Interviewer: The target is the Na+-translocating membrane potential-generating system MpsC domain-containing protein from Thermoactinomycetaceae.

Target sequence: MPAMSKGACEAKVCELFTKYHKDMVGRGTKHVRTMLSDELLLIEQDGVLTKEEQNILRFDENGRLIKDIRRRLFEAYRNRLEKEIEQVIGGTITFLAFDIQPVNEKIRVIYSVERLG

Starting minibinder sequence: MSKKEKKIKKELKFILEQYFAVRDNKGHLSEKTKKKYLRKLRKWEREVAGNPDIKKIRDFVLSIVEADE

The predicted pose of the binder on its target:
């Protein structure tokens, strides 16, 4: 595979997450940031809640319902998404966490990088 | 990258792994455990200030732990 710069890999991963978020919930996010290193791949998505979710949040204890729904949606796409990520970075990743903070309207996805390049 | 910076990066990864293992098993962090991780993350602030990539990773991890609860 052609080698890409760290910045190019990060940008492409941002595009993947924007695409998959749009596929999952019908719209993109406000902002996506990716930080790739030799140990970790960190993705942060801002503005992730739909209007419906924002309204439900007022009545959803600690965002529990929103967290459950978003985790299930992520799991439905996770394997395909991760294969595309590995193609972009030219390496191997292991899933660490899907972290959603509904009040802050953020989703963070965290991978351990097992091999890069 | 210096030996110290390599060590910090590995500790950041370890903290993330432990944080999510605890949270996934218990549903949330105890206040004692949260304080422990925050102390570790904050102690490196001066050490990472001169390395933007490691600082970004540390700040990212810190923001996750701080927002817990």
């Amino acid at each position: 595979m052609p080698a890409m710069s760290k910045g190019a890999c990060e940008a492409k991963v941002c595009e993947l997450f924007t695409k998959y978020h749009k596929d999952m919930v019908g719209r993109g996010t406000k902002h996506v940031r990716t930080m790739l290193s030799d140990e970790l791949l960190l993705i942060e998505q801002d503005g992730v809640l739909t209007k419906e979710e924002q309204n439900i949040l007022r009545f959803d204890e600690n965002g529990r319902l929103i967290k459950d729904i978003r985790r299930r949606l992520f799991e439905a796409y996770r394997n395909r998404l991760e294969k595309e990520i590995e193609q972009v970075i030219g390496g191997t990743i292991t899933f660490l966490a899907f972290d959603i903070q509904p009040v802050n309207e953020k989703i963070r996805v965290i991978y351990s990088v097992e091999r890069l390049g | 990258m210096s030996k110290k910076e390599k060590k910090i990066k590995k500790e950041l990864k370890f903290i993330l792994e432990q944080y999510f293992a605890v949270r996934d098993n218990k549903g949330h962090l105890s206040e004692k455990t949260k304080k422990k991780y925050l102390r570790k993350l904050r102690k490196w602030e001066r050490e990472v200030a001169g390395n933007p990539d490691i600082k970004k990773i540390r700040d990212f991890v810190l923001s996750i732990v701080e927002a817990d609860e």

Designer: Every structure and outcome discussed here is computed, and none is measured.

Interviewer: What happens when the replacement is Lys10 to Glu, in the binder's first helix?

Designer: Computed binding goes down, and the starting design remains the parent sequence. Lys10 only grazes the target's Glu39, yet with glutamate there the model cannot place the binder with confidence. Putting a negative charge beside an acidic target loop probably causes repulsion.

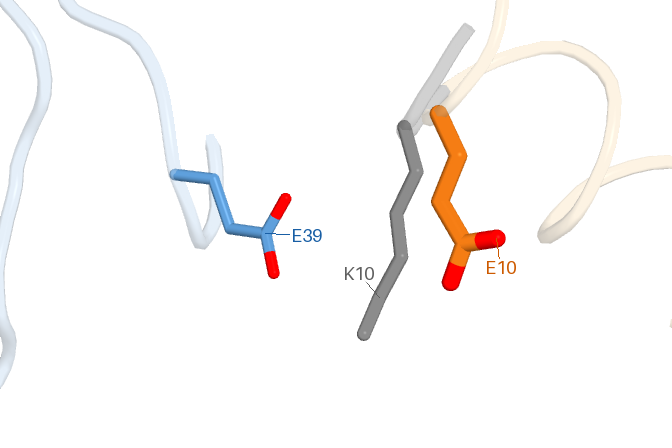
Lys10 to Glu near the target's Glu39, with the old side chain gray, the new one orange and target residues blue. Each close-up shows one of several predicted models, with close polar atoms joined by dashes; the text follows the consensus of the predictions, so the two can differ.

Interviewer: And Ile57 to Val, in the third helix?

Designer: This design comes out behind in the prediction. Valine still touches the target's Leu42, as isoleucine does, but the binder's Lys13 loses contact with the target's Leu40. With one carbon fewer, valine may fill this hydrophobic spot less snugly.

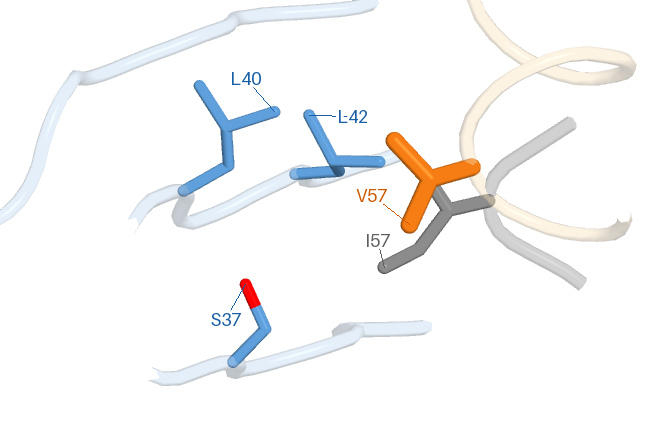
Ile57 to Val, with the target's Ser37, Leu40 and Leu42.

Interviewer: What does Phe20 to Tyr do in the first helix?

Designer: The modelled interface improves, and this becomes the parent sequence. Phenylalanine lies against Ala97, Asp99 and Ile110 on the target's strands. Tyrosine keeps those contacts, reaches Leu96 and forms a hydrogen bond with Asp99. Elsewhere, the binder's Phe60 gains the target's Glu44, while its Leu16 loses Ile110. The added hydroxyl seems to suit a site where a carboxylate borders a hydrophobic surface.

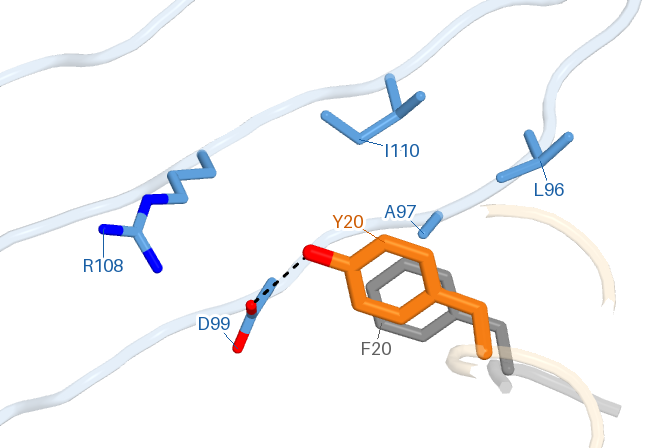
Phe20 to Tyr, with the target's Leu96, Ala97, Asp99, Arg108 and Ile110.

Interviewer: How about Ala67 to Glu, toward the end of the third helix?

Designer: Computed binding stays about level, so the replacement is not kept. Alanine has no lasting contact with the target, whereas glutamate forms a salt bridge with the target's Arg108. An exposed ion pair may gain little more than it costs to draw both charges away from water.

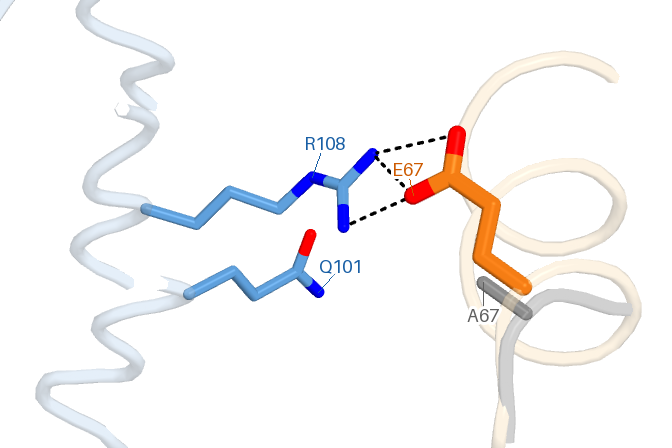
Ala67 to Glu, with the target's Gln101 and Arg108.

Interviewer: In the same helix, what comes of Ile64 to Leu?

Designer: The modelled interface deteriorates sharply. Ile64 rests against the target's Arg108, while the leucine design has no reliable placement on the target. The two side chains are equal in size and both hydrophobic, so the position of the branch may matter, either against the arginine or within the binder.

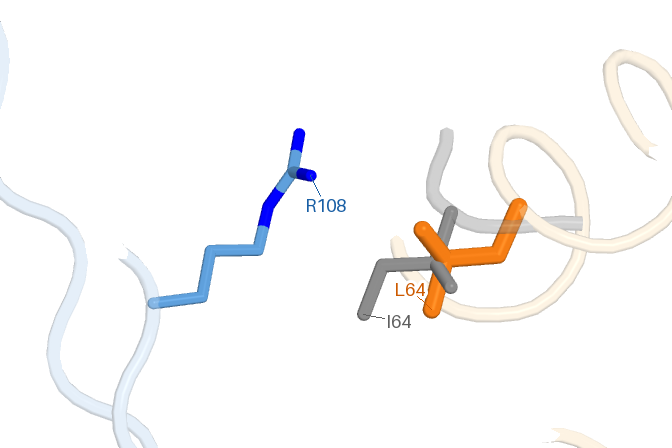
Ile64 to Leu beside the target's Arg108.

Interviewer: What about Leu12 to Val, in the first helix?

Designer: Computed binding goes down. Leucine just brushes the target's Leu40, and the shorter valine keeps no steady contact. Next door, the binder's Lys13 gives up its packing and hydrogen bond with the target's Ser112 and bonds to the backbone of Glu39 instead. Leu12 may help position its neighbours.

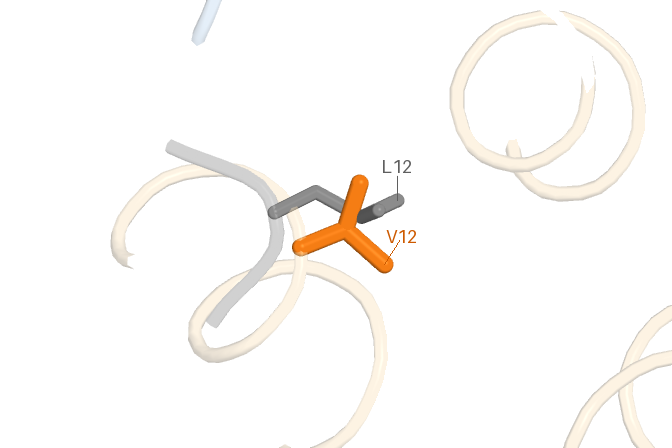
Leu12 to Val, with no target residue close enough to be drawn.

Interviewer: One turn along that helix, how does Leu16 to Arg fare?

Designer: It comes out far behind in the prediction. Leu16 sits against the target's Leu40, and with arginine no dependable bound arrangement emerges. The likely trouble is a long, charged side chain forced into a hydrophobic part of the interface, where it would lose its surrounding water.

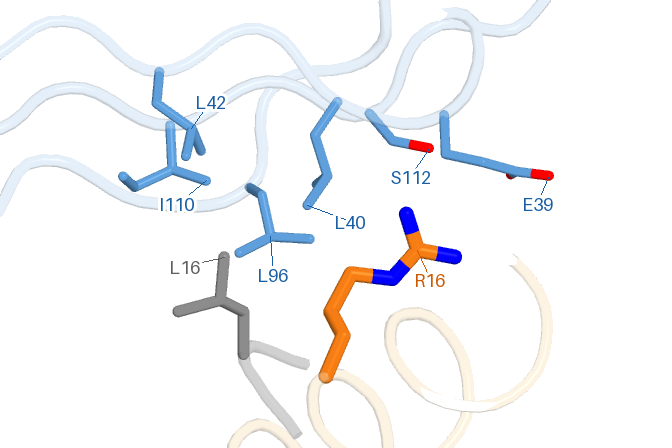
Leu16 to Arg, laid onto the parent's pose, with target residues including Leu40, Leu42, Leu96 and Ile110.

Interviewer: And Lys13 to Arg, also in the first helix?

Designer: Computed binding goes up, and this design takes over as the parent sequence, with Tyr20 and Arg13. Lysine touches the target's Glu39, Leu40 and Ser112, with a salt bridge to Glu39 and a hydrogen bond to Ser112. Arginine keeps the packing and that bridge, adds a bridge to Glu114, and trades the Ser112 hydrogen bond for one to the backbone of Val113. Its broad guanidinium group can serve several partners at once, which plausibly explains the gain. Meanwhile, the binder's Lys10 settles against Glu39, and its Tyr20 loses the target's Leu96.

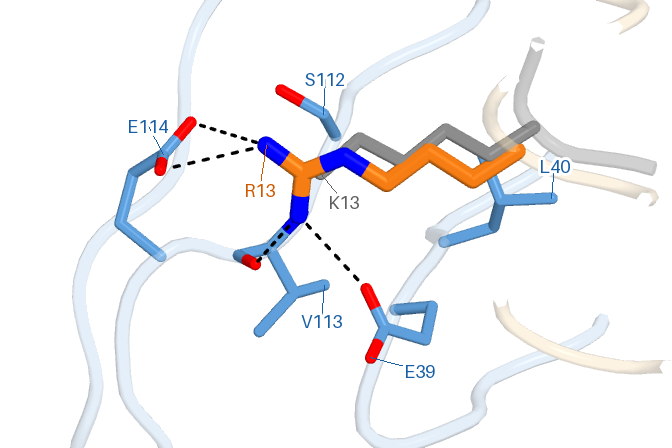
Lys13 to Arg, with the target's Glu39, Leu40, Ser112, Val113 and Glu114.

Interviewer: What does Glu69 to Met do at the binder's C-terminus?

Designer: The prediction is essentially unchanged, and the parent sequence stays. Neither residue holds a contact with the target, so exchanging a charge for a hydrophobic group at this loose end appears to matter little.

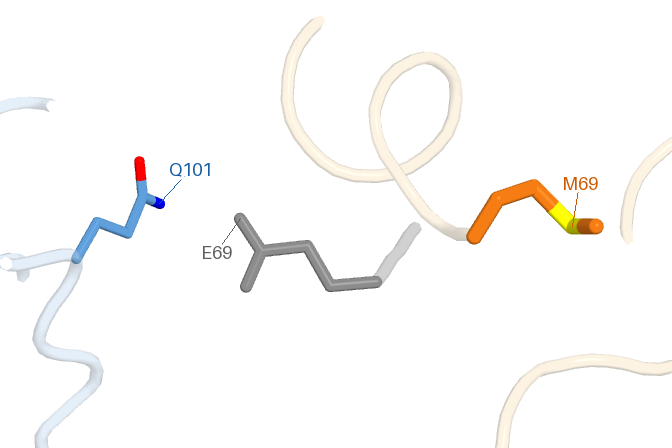
Glu69 to Met, with the target's Gln101.

Interviewer: What happens with Tyr20 to Phe, now that Arg13 is present?

Designer: Computed binding goes down steeply. The ring still meets the target's Ala97, Asp99 and Ile110, but the hydrogen bond to Asp99 disappears. The binder's Phe60 also loses the target's Glu44, although its Lys9 gains contact with Glu39. Since only the hydroxyl is removed, this supports crediting that group for tyrosine's predicted advantage.

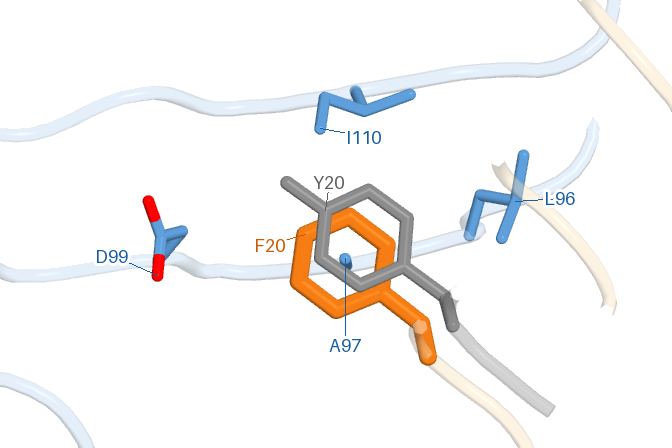
Tyr20 to Phe, with the target's Leu96, Ala97, Asp99 and Ile110.

Interviewer: How does Ser63 to Tyr turn out, in the third helix?

Designer: The modelled interface deteriorates badly. Serine forms a hydrogen bond with the target's Arg108, whereas tyrosine lies against Glu44 and bonds there instead. The first helix's contacts change too: Lys9 moves its salt bridge from the target's Asp38 to Glu39, Lys10 and Arg13 lose their packing against Glu39, and Arg13 gains a hydrogen bond to Ser112. The bulky ring may disturb the overall fit more than its own new contacts can repay.

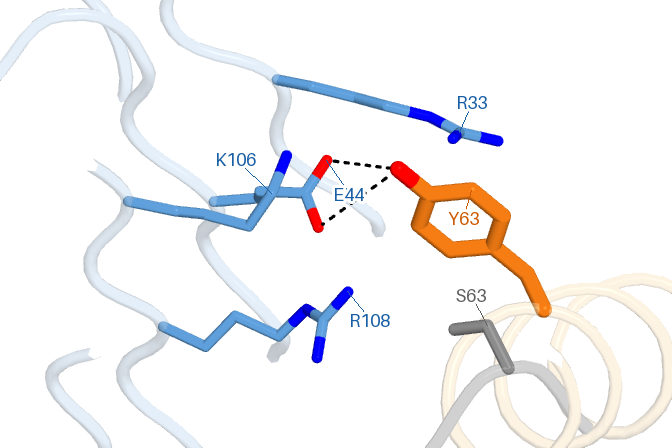
Ser63 to Tyr, with the target's Arg33, Glu44, Lys106 and Arg108.

Interviewer: Back in the first helix, what about Leu12 to Phe?

Designer: That design falls behind the parent sequence in the prediction. Despite its size, phenylalanine finds no lasting target contact to replace leucine's light touch on Leu40, and the binder's Ile57 loses the target's Leu42. The ring may alter how the binder's helices sit together.

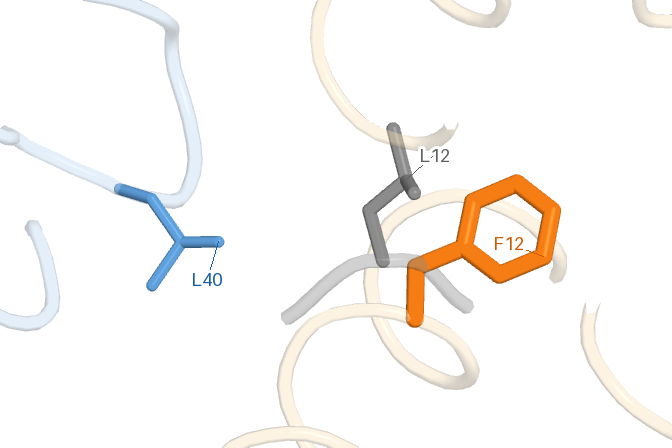
Leu12 to Phe, with the target's Leu40.

Interviewer: And Leu12 to Gln?

Designer: Computed binding goes down a long way. The model no longer settles on a convincing complex, which the loss of a faint contact with the target's Leu40 hardly explains. Taken with valine and phenylalanine, this suggests that the position needs a hydrophobic side chain of leucine's shape, perhaps to support the binder's own fold.

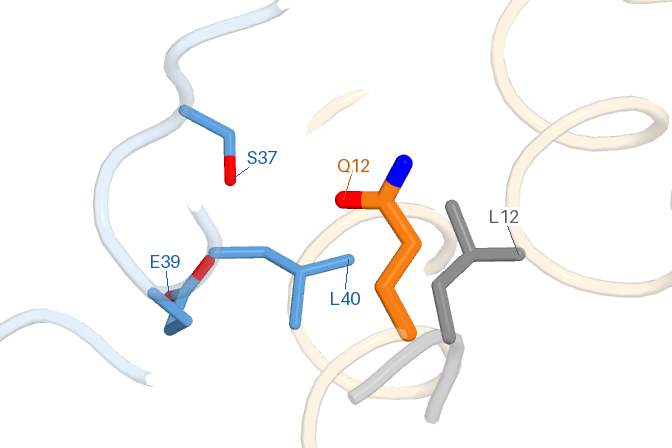
Leu12 to Gln, with the target's Ser37, Glu39 and Leu40.

Interviewer: What is the effect of Ile57 to Lys, in the third helix?

Designer: The modelled interface deteriorates severely. Isoleucine offers the target's Leu42 a hydrophobic partner, and with lysine the binder's placement becomes uncertain. Burying a charged amine against that leucine is probably costly.

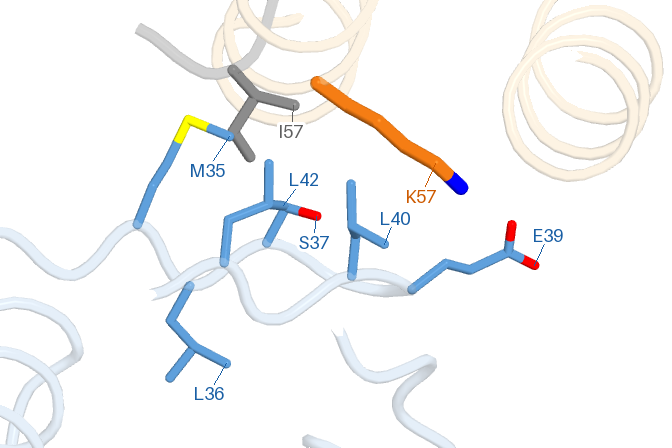
Ile57 to Lys, with target residues including Met35, Leu40 and Leu42.

Interviewer: How does Tyr20 to His compare?

Designer: It comes out well behind in the prediction, with no trustworthy bound pose. Tyrosine covers the target's Ala97 and Ile110 while bonding to Asp99. Histidine can form hydrogen bonds too, but its smaller, more polar ring probably cannot supply the same reach and packing.

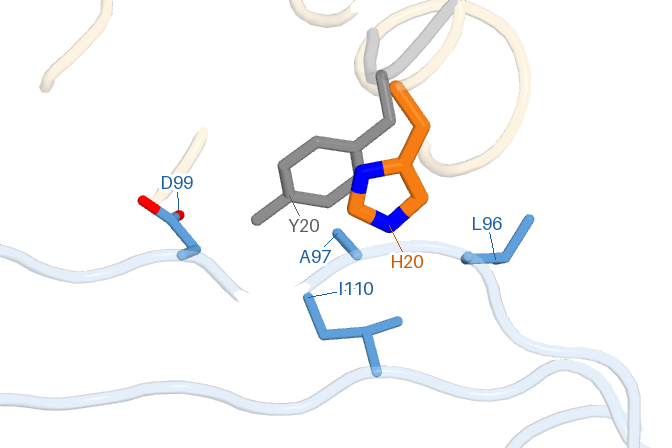
Tyr20 to His, laid onto the parent's pose, with the target's Leu96, Ala97, Asp99 and Ile110.

Interviewer: What about Glu17 to Pro, within the first helix?

Designer: Computed binding goes down sharply. Proline touches the target's Leu96, as glutamate does, but the binder shifts on the target. Arg13 loses its salt bridge to the target's Glu39, and both Arg13 and Lys10 stop packing there. The binder's Lys9, Arg13 and Leu16 make new contacts with Glu39, Ser112 and Ile110, respectively, without making up for it. Proline lacks the backbone hydrogen that a helix needs, so it likely distorts this one.

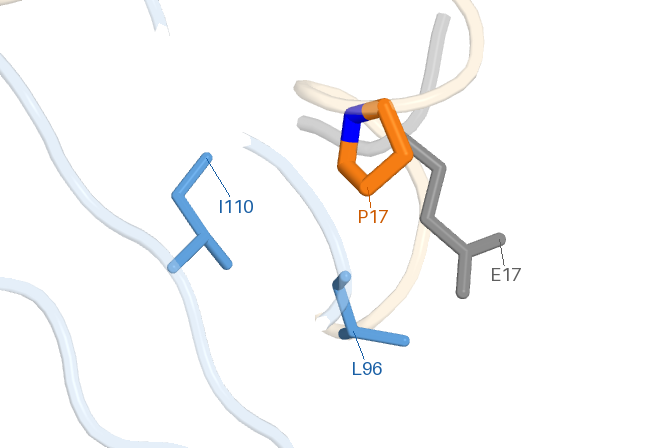
Glu17 to Pro, with the old binder laid onto the new pose, beside the target's Leu96 and Ile110.

Interviewer: What does Ile57 to Val do in the present parent sequence?

Designer: Here it lands far behind in the prediction. Isoleucine contacts the target's Leu42, but this time the valine design cannot be placed confidently. The contacts do not explain why the penalty is greater than before, though both results fit a need for isoleucine's full hydrophobic bulk.

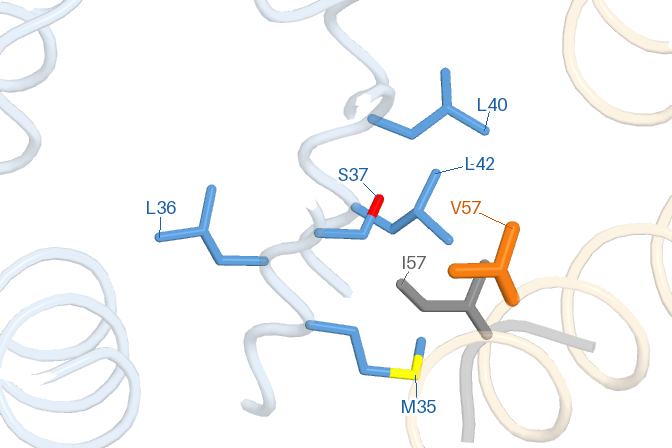
Ile57 to Val, with target residues including Met35, Leu40 and Leu42.

Interviewer: And Lys10 to Ile, in the first helix?

Designer: The modelled interface deteriorates greatly. In this parent, Lys10 both leans against the target's Glu39 and forms a salt bridge with it. Isoleucine keeps the touch but cannot make the bridge. Together with the glutamate result, that points to positive charge as the useful feature here.

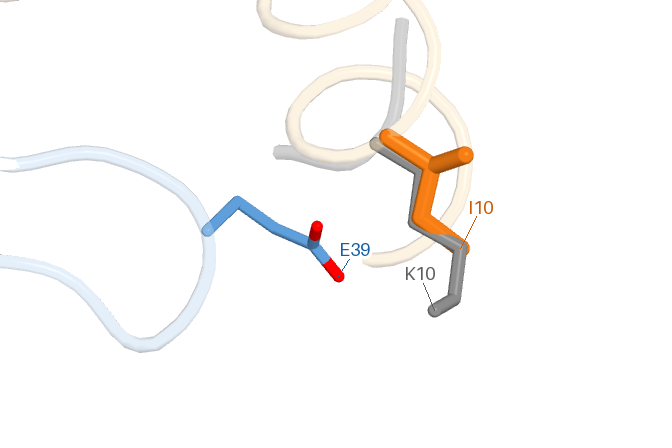
Lys10 to Ile beside the target's Glu39.

Interviewer: What happens with its neighbour, Lys9 to Leu?

Designer: Computed binding goes up, and the replacement is kept. Lysine forms a salt bridge with the target's Asp38, while leucine nestles against Ser37 and Glu39 in the same loop. Close packing may be worth more here than an exposed ion pair, especially with the binder's Lys10 and Arg13 already answering the charge of Glu39.

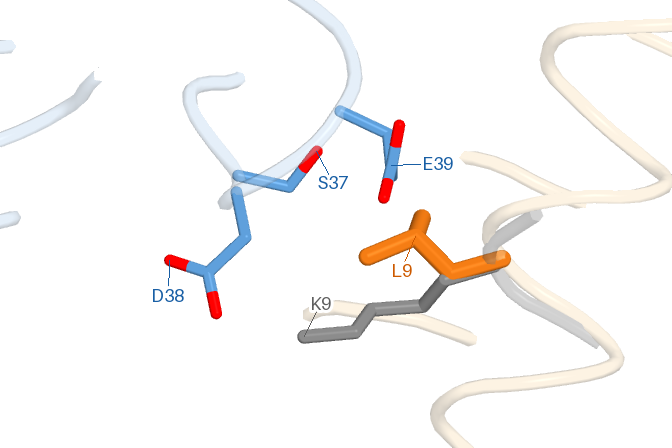
Lys9 to Leu, with the target's Ser37, Asp38 and Glu39.

Interviewer: Which design is best overall?

Designer: The one combining Phe20 to Tyr, Lys13 to Arg and Lys9 to Leu. It comes out far ahead of the starting design in the prediction, and its interface is modelled with confidence.

Final sequence: MSKKEKKILKELRFILEQYYAVRDNKGHLSEKTKKKYLRKLRKWEREVAGNPDIKKIRDFVLSIVEADE

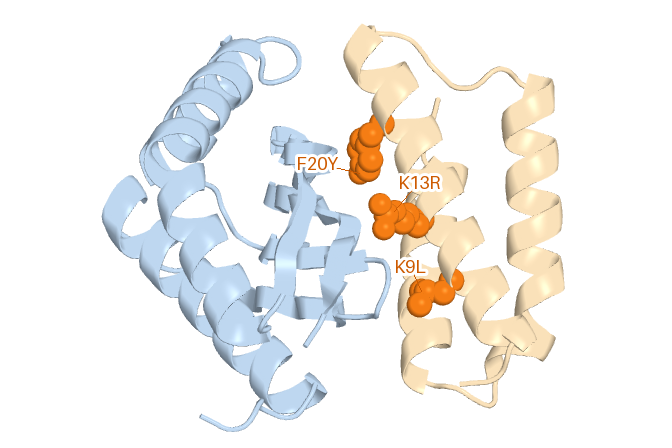
The whole final complex, with the target pale blue, the binder pale orange and side chains that differ from the start as orange spheres.

Interviewer: What does this target want from a binder?

Designer: The predictions favor hydrophobic coverage of its strands, bordered by well-placed polar groups. In the binder's first helix, that means Leu9 against the target's loop, a positive Lys10 for Glu39, and Arg13 spanning Glu39 and Glu114. Leu16 covers the target's Leu40, and Tyr20 supplies both a ring for Ala97 and Ile110 and a hydroxyl for Asp99.

In the third helix, they favor isoleucine at 57 and 64, against the target's Leu42 and Arg108, and a small serine over tyrosine at 63. The binder's Phe60 spans the target's Met35, Leu42, Glu44, Arg108 and Ile110, its Lys56 touches Met35, and its Asp53 pairs with the target's Lys6, although no replacement tests those positions.

The predictions argue against charge at binder positions 16 and 57, losing the positive charge at 10, proline at 17, and changing the size or polarity of Leu12. Even conservative hydrophobic replacements can lower computed binding, while the changes near the C-terminus, at 67 and 69, make little difference.